Designing a Minibinder for Ribonuclease BN

The target is Ribonuclease BN, or possibly one domain of it: METKITIVVDNVSAEGIQGEWGLSVFIMHNGKKILLDAGSSDLFLENMKKLGINVAEIDHAVLSHAHYDHANGMPAFFENNKTAKLYLREQTAADCYAKKFLFKKYIGIPRKMLSQYPDRIEMISGDYKLAEGVWILPHKTKGLDSIGKRELMYRKTPNGWIPDDFSHEQSLVLDTDKGLLILNSCSHGGAANIITEVQKTFPDKKVYGLIGGFHLFNKTEKEIREVAGKIRDTGIEYVCTGHCTKDRAFEILREELGDKIVQMKVGYQIQI

The starting minibinder is: SKEKELTKKLIQILQGKVEVDLEELKKILKGVSEETLQKMFDKIQNIEVPEDISDEKIEEFAKIIMEALKEKEKEQ

The predicted pose of the binder on its target:
């Protein structure tokens, strides 16, 4: 088996390749080409050209969760790739907001994406086998709306505002020679929760690692060390983080996790 | 009503459609009764702001509104 992962968009630029607030990950796994997220603009297309990735050859697209910094490039993806479907949780809608002081600011998917590209979008439920050795998993932890409330993230309903429970967030899971590799772009439902959910879903398989952001840029040192402790307690061997973790939280995580953790940037490659 | 017109103007300012001197805004809010200010505040809470307004601008206006409310509480 061969697994190669390339960070197409991250907050941290590389020389000659621009970053932006967002994430986009290109995955080659057992001859399948998968896009996880498309950043906050069409920058991922420019970066793919510089990285030697042909967007038209991508077999599947997956949206990690229904936020703009992961979804805004998807219309451009559909215009430059005419065959791949985008896999979303069935709970996905254009209704995600952040509370900014007294007000609500839209942070969701492109508002017309679901209506403009219905034949390109696959709404999925439950555990979903995308291909041999490739799974898409929902959250299985209850009470995640408490995280939405704490993070001031809401979904708009006809009757008002409800805390986001991240039912639109999902993990991409790859069965690699080193064990299961989890990709989840922001881990809004909690990184340790996600690892545990995957361990319980596949009790006969080792969970090797986790790739993605942890939404720690706005957390206290105590909170970050608590997250690191929870991750350590899961027993995973590899962590690659970036995007919404940012530098300060990464350095704290590195103090706790040592050589198990690395920081991503645009163009970073992982071979398993 | 005066309350409705001031609320509409405040929304337009939040949306960047009307420029105003921040000190002038503070004076306007200071000049209304606590009851009027509370009604305006209740109506603008949780409204949707434009996607392109900066977080800094949102914070700036929120601080002005909250300061005005605190001033009215002290006057009682």
């Amino acid at each position: 088996m061969e697994t190669k992962i390339t960070i197409v968009v991250d907050n941290v630029s590389a020389e000659g390749i621009q970053g932006e607030w967002g994430l986009s990950v290109f995955i080659m796994h057992n001859g399948k080409k998968i896009l996880l997220d498309a950043g906050s603009s069409d920058l991922f297309l420019e970066n793919m050209k510089k990285l030697g990735i042909n967007v038209a050859e991508i077999d599947h697209a997956v949206l990690s969760h229904a936020h703009y910094d992961h979804a805004n490039g998807m219309p451009a993806f559909f215009e430059n790739n005419k065959t791949a479907k985008l896999y979303l949780r069935e709970q996905t809608a254009a209704d995600c907001y952040a509370k900014k002081f007294l007000f609500k600011k839209y942070i969701g998917i492109p508002r017309k994406m679901l209506s403009q590209y219905p034949d390109r979008i696959e709404m999925i439920s439950g555990d979903y086998k995308l291909a041999e050795g490739v799974w898409i998993l929902p959250h299985k932890t209850k009470g995640l709306d408490s995280i939405g409330k704490r993070e001031l993230m809401y979904r708009k309903t006809p009757n008002g505002w409800i805390p986001d429970d991240f039912s639109h967030e999902q993990s991409l899971v790859l069965d690699t020679d080193k064990g299961l590799l989890i990709l989840n772009s922001c881990s809004h439902g909690g990184a340790a929760n996600i690892i545990t959910e995957v361990q319980k879903t596949f009790p006969d398989k080792k969970v090797y690692g986790l790739i993605g952001g942890f939404h720690l840029f706005n957390k206290t040192e105590k909170e970050i060390r608590e997250v690191a402790g929870k991750i350590r307690d899961t027993g995973i061997e590899y962590v690659c983080t970036g995007h919404c973790t940012k530098d300060r939280a990464f350095e704290i995580l590195r103090e706790e996790l040592g050589d198990k953790i690395v920081q991503m940037k645009v163009g970073y490659q992982i071979q398993i | 009503s005066k309350e409705k017109e001031l609320t509409k103007k405040l929304i337009q300012i939040l949306q960047g459609k009307v420029e105003v001197d921040l000190e002038e805004l503070k004076k306007i809010l200071k000049g209304v009764s606590e009851e009027t200010l509370q009604k305006m505040f209740d109506k603008i809470q949780n409204i949707e702001v434009p996607e392109d307004i900066s977080d800094e601008k949102i914070e700036e206006f929120a601080k002005i509104i909250m300061e005005a409310l605190k001033e009215k509480e002290k006057e009682q």

All structures and effects described here are unverified model predictions rather than measurements.

The first design carries Glu48Asp + Ala62Ser, and computed binding goes up relative to the starting sequence. Binder position 48 lies in the loop between helices 3 and 4. As glutamate, it hydrogen-bonds to the target's Tyr97, rests against Trp161 and forms a salt bridge with Lys156. The shorter aspartate keeps the bond to Tyr97 but pairs with the target's Arg111 instead. On binder helix 4, Ser62 gives up alanine's contact with target Phe101, stays against Leu102 and adds a hydrogen bond to that residue's backbone. The backbone pairing shifts too: binder Val49 gains a bond to target Tyr106, while binder Asn46 and Ile47 lose theirs to Leu102 and Lys104. Either mutation could account for the gain. Both are carried forward in the reference, the best design so far, from which each new design is made and against which it is judged.

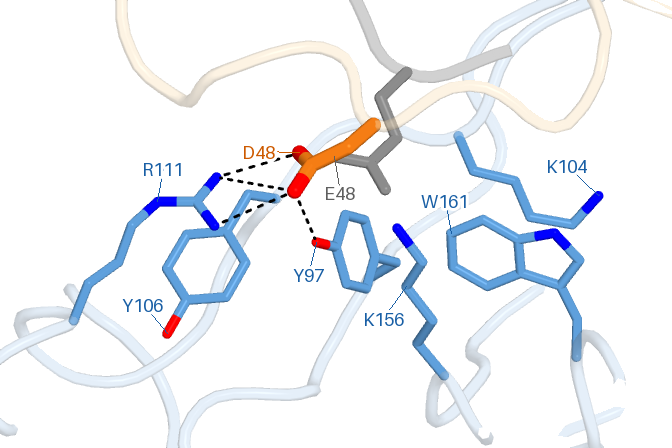
Glu48Asp, with the old side chain in gray, the new one in orange and target residues including Tyr97, Arg111 and Lys156 in blue. Only one of the repeated predictions is pictured each time, with dashes for its possible hydrogen bonds; the text follows the consensus of the predictions, so the two can differ.

With Leu14Ser + Pro50Arg, computed binding goes down sharply. Leu14, on binder helix 1, lies against the target's Phe103, whereas the small, polar serine makes no lasting contact. Pro50 in the binder loop only grazes target Lys105 and Arg111, and arginine merely brushes Lys105. Losing nonpolar cover for the Phe103 ring may be costly, and so may replacing a rigid proline with a positive charge near basic residues.

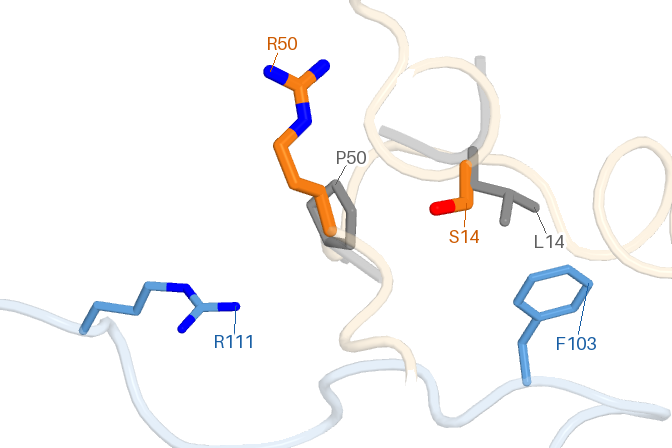
Leu14Ser + Pro50Arg, shown with target Phe103 and Arg111.

Next comes Asp48Phe + Asp55Ile, for which computed binding goes down steeply and the model finds no reliable placement for the binder. In the reference, binder Asp48 engages target Tyr97 and Arg111, while Asp55, on helix 4, forms salt bridges with target Lys100 and Lys105. Nonpolar side chains can supply neither the hydrogen bond nor the charge pairing, a plausible reason for the loss.

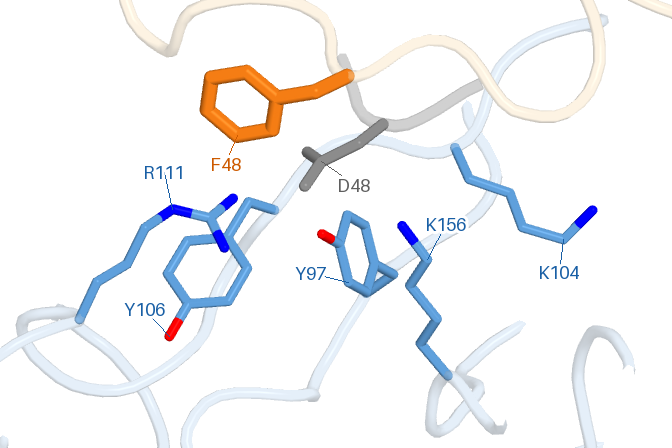
Asp48Phe among target Tyr97, Lys104, Tyr106, Arg111 and Lys156.

Ile53Pro + Asp55Asn also makes computed binding go down by a wide margin, leaving the bound arrangement uncertain. Ile53, in the binder loop, hydrogen-bonds through its backbone to target Lys105, and proline could distort that stretch of chain. Asparagine is about the size of aspartate but lacks the charge that pairs with the target's Lys100 and Lys105. Both mutations may therefore disturb the same patch.

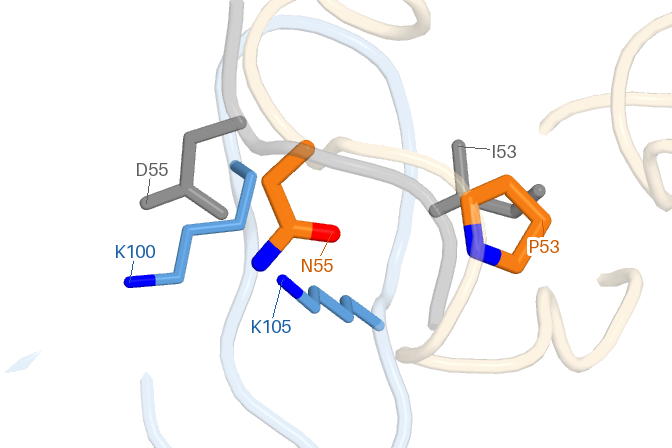
Ile53Pro + Asp55Asn laid onto the reference's pose, beside target Lys100 and Lys105.

For Glu59Tyr + Ser62Phe, both on binder helix 4, computed binding goes down substantially. Tyr59 touches target Phe101, as the glutamate does. Phe62 reaches both Phe101 and Leu102 but cannot make serine's hydrogen bond to the target backbone. Nearby, binder Ile58 loses contact with Phe101, and Ile65 and Met66 come away from Leu102. The added bulk seems to hold the helix off the target loop, even though aromatic rings might look well suited to so nonpolar a surface.

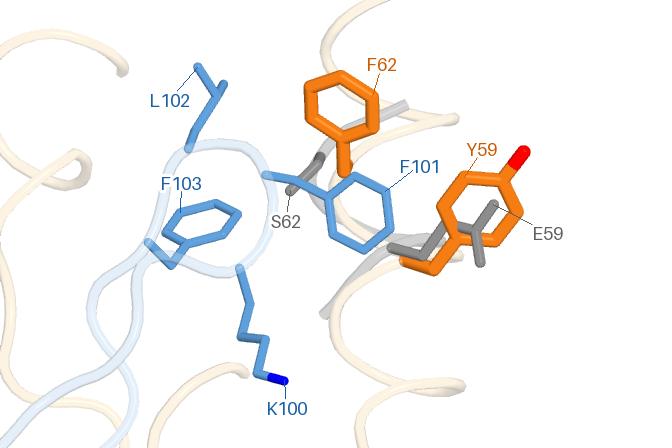
Glu59Tyr + Ser62Phe next to target Lys100, Phe101, Leu102 and Phe103.

The pair Asp55Ala + Ile65Met sends computed binding far down, and no dependable model of the complex emerges. Alanine removes the binder's carboxylate from target Lys100 and Lys105. Farther along helix 4, a flexible methionine replaces the branched Ile65, which sits against target Leu102 and Phe103. That swap preserves nonpolar character, so the missing charge is the likelier cause, though it is not tested alone.

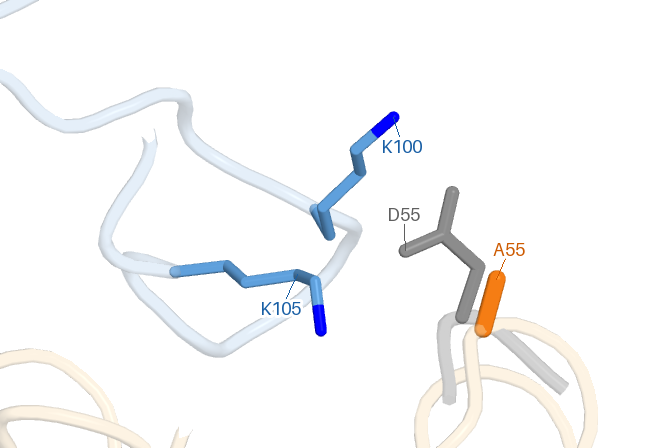
Asp55Ala with the target's Lys100 and Lys105.

Under Ile44Val + Asp55Ser, computed binding goes down heavily, and the binder's position is again unresolved. Ile44, on binder helix 3, contacts target Phe103, and valine offers less reach. Serine at 55 can form hydrogen bonds but cannot balance the charge of the target lysines. Nonpolar and neutral polar replacements of Asp55 have now all coincided with an uncertain complex, which suggests that polarity alone is insufficient there.

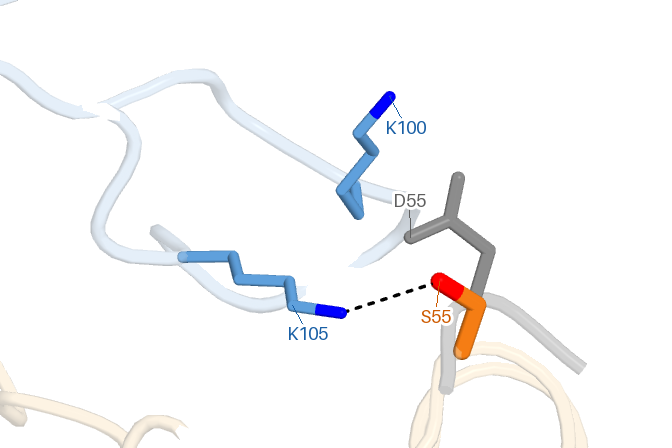
Asp55Ser near target Lys100 and Lys105.

Asp48Ser + Ser62Lys likewise yields no trustworthy complex, and computed binding goes down greatly. Serine removes the binder charge that pairs with target Arg111. Lysine puts a long, charged side chain where the small Ser62 fits against target Leu102 and bonds to its backbone. Lost attraction and crowding are both reasonable explanations.

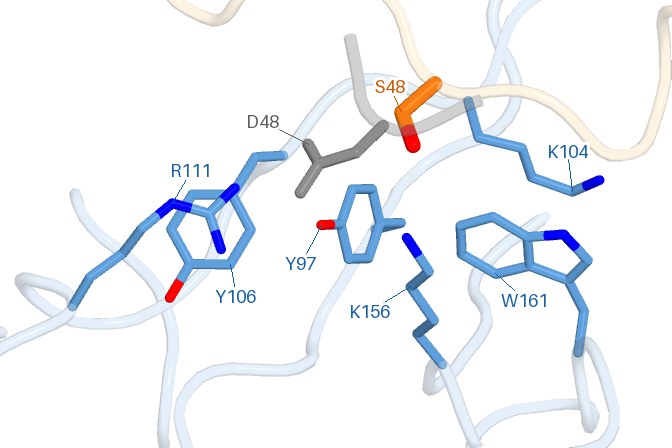
Asp48Ser, with target residues including Tyr97, Arg111 and Lys156.

Computed binding goes down markedly with Gln45Asn + Ile58Val, conservative as both mutations are. Position 45, on binder helix 3, only skims the target with either side chain. Ile58, on helix 4, is much more involved, touching target Lys100, Phe101, Phe103 and Lys105. Valine keeps Lys100 and Phe103 but loses the others. The contacts point toward position 58, where removing a single carbon may loosen a close fit.

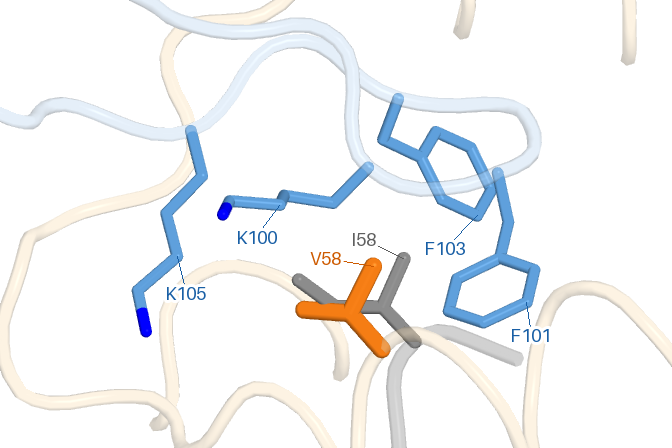
Ile58Val among target Lys100, Phe101, Phe103 and Lys105.

In the design with Ile44Leu + Asp55Glu, computed binding goes down a long way. Binder Leu44 still meets target Phe103, although binder Ile65 no longer does. Glu55 retains the negative charge and the salt bridge to target Lys100, but loses the one to Lys105. Unlike the designs with a neutral residue at 55, this one keeps a defined placement. Charge may help to locate the binder, while aspartate's shorter length may be what lets it engage both lysines.

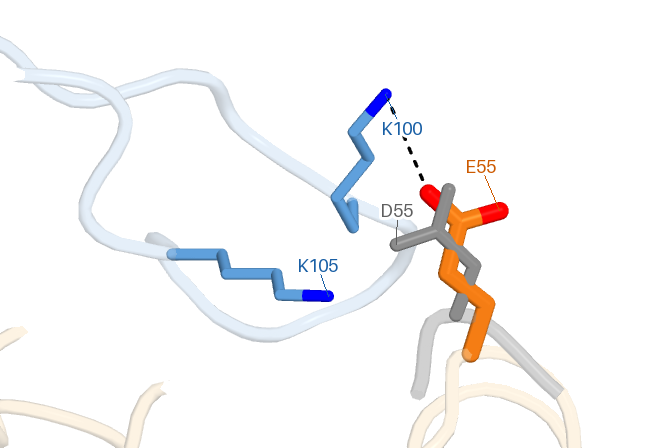
Asp55Glu alongside target Lys100 and Lys105.

With Ile44Glu + Glu51Asp, computed binding goes down strongly. Binder residue 44 leaves the target's Phe103 and only brushes Trp161. In the binder loop, Asp51 preserves glutamate's contact with target Tyr106 and its salt bridge with Arg111. The binder as a whole shifts: its Asp48 trades Arg111 for Lys156, and its Val49 loses the backbone bond to Tyr106. Since position 51 keeps its partners, a charge introduced beside the Phe103 ring is the more probable source of the disruption.

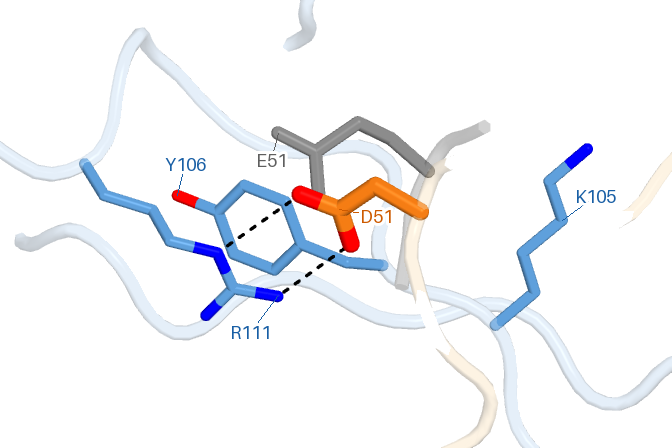
Glu51Asp with target Lys105, Tyr106 and Arg111.

Leu14Phe + Asp48Ser brings computed binding down considerably. Binder Phe14 maintains the contact with target Phe103. Ser48 still touches target Tyr97, but the hydrogen bond to it and the salt bridge to Arg111 are gone, as is the backbone bond from binder Val49 to Tyr106. This is consistent with the other designs lacking an acid at 48, although the larger ring at 14 could also contribute.

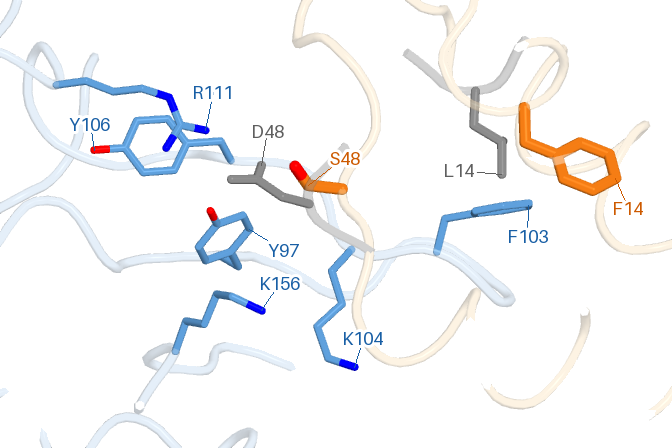
Leu14Phe + Asp48Ser, with target residues including Tyr97, Phe103 and Arg111.

For Phe41Trp + Ile53Val, computed binding goes up. On binder helix 3, Phe41 touches target Leu102, and the larger tryptophan extends to Phe103 as well. Val53 keeps the hydrogen bond to target Lys105, which is made by the binder's backbone. Elsewhere, binder Asp48 switches from Arg111 to Lys156, and Ile58 loses its contact with Phe101. Broader cover of the target's nonpolar side chains is an appealing explanation, but the effect of valine cannot be separated from it. Both mutations are kept, and this design becomes the reference.

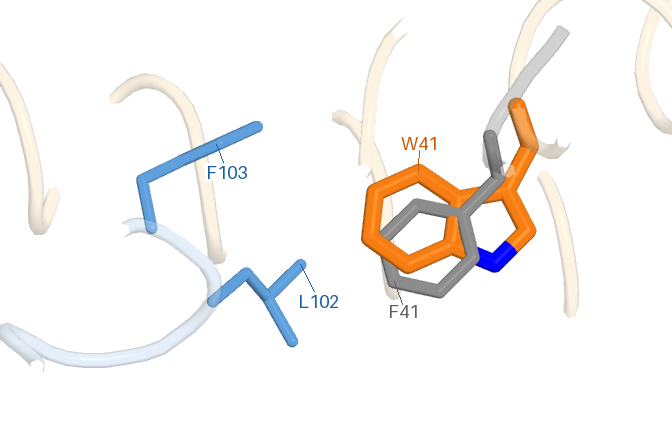
Phe41Trp beside target Leu102 and Phe103.

Adding Lys39Arg + Ile44Leu leaves computed binding essentially unchanged, so the reference stands. Position 39, on binder helix 3, makes no persistent target contact as lysine or arginine. In this background, binder residue 44 only grazes target Phe103 as either isoleucine or leucine. The tolerance of leucine hints that Asp55Glu drove the earlier loss with Ile44Leu + Asp55Glu, though Trp41 may since have made position 44 less important.

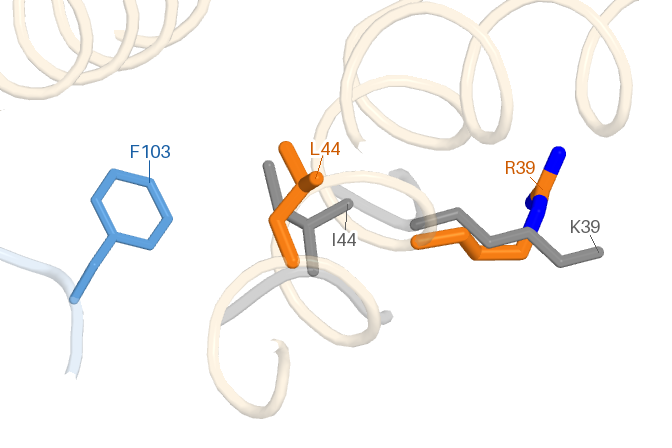
Lys39Arg + Ile44Leu, shown with target Phe103.

The best design overall combines Phe41Trp + Glu48Asp + Ile53Val + Ala62Ser. Its computed binding is far above that of the starting minibinder, and its interface is modelled with confidence.

Its sequence is: SKEKELTKKLIQILQGKVEVDLEELKKILKGVSEETLQKMWDKIQNIDVPEDVSDEKIEEFSKIIMEALKEKEKEQ

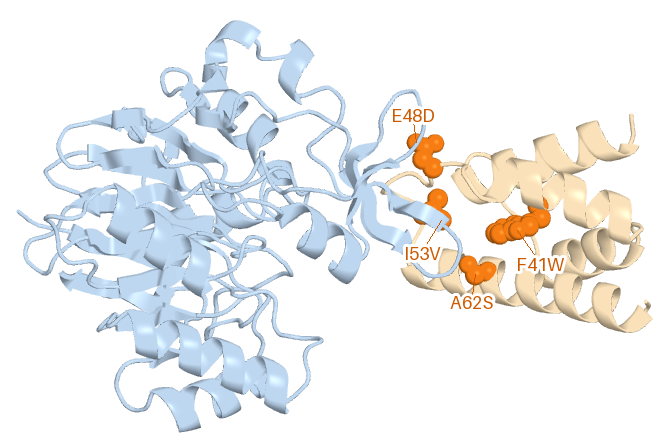
The final complex, with the target in pale blue, the binder in pale orange and side chains that differ from the start as orange spheres.

Against this target, the predictions favor a closely fitted nonpolar surface around its Phe101, Leu102 and Phe103. The binder covers Leu102 and Phe103 with Leu14, Val49, Ile58, Ile65, Met66 and a large aromatic at 41, while Glu59 rests against Phe101. Position 62 appears best kept small, with serine able to bond to the Leu102 backbone. The binder loop holds the target strand through backbone hydrogen bonds, from Val49 to Lys104 and Tyr106 and from Val53 to Lys105.

Around that core, the predictions favor acidic binder side chains: aspartate at 55 for the target's Lys100 and Lys105, an acid at 48 for Tyr97 and either Lys156 or Arg111, and Glu51 for Arg111. They weigh against neutralizing 48 or 55, lengthening 55, shortening 58, adding bulk at 62, placing polar residues at 14 or 44, and putting proline at 53. Because every mutation is tested with a partner, these preferences are inferences, best supported at positions 48 and 55, where several replacements tell a similar story.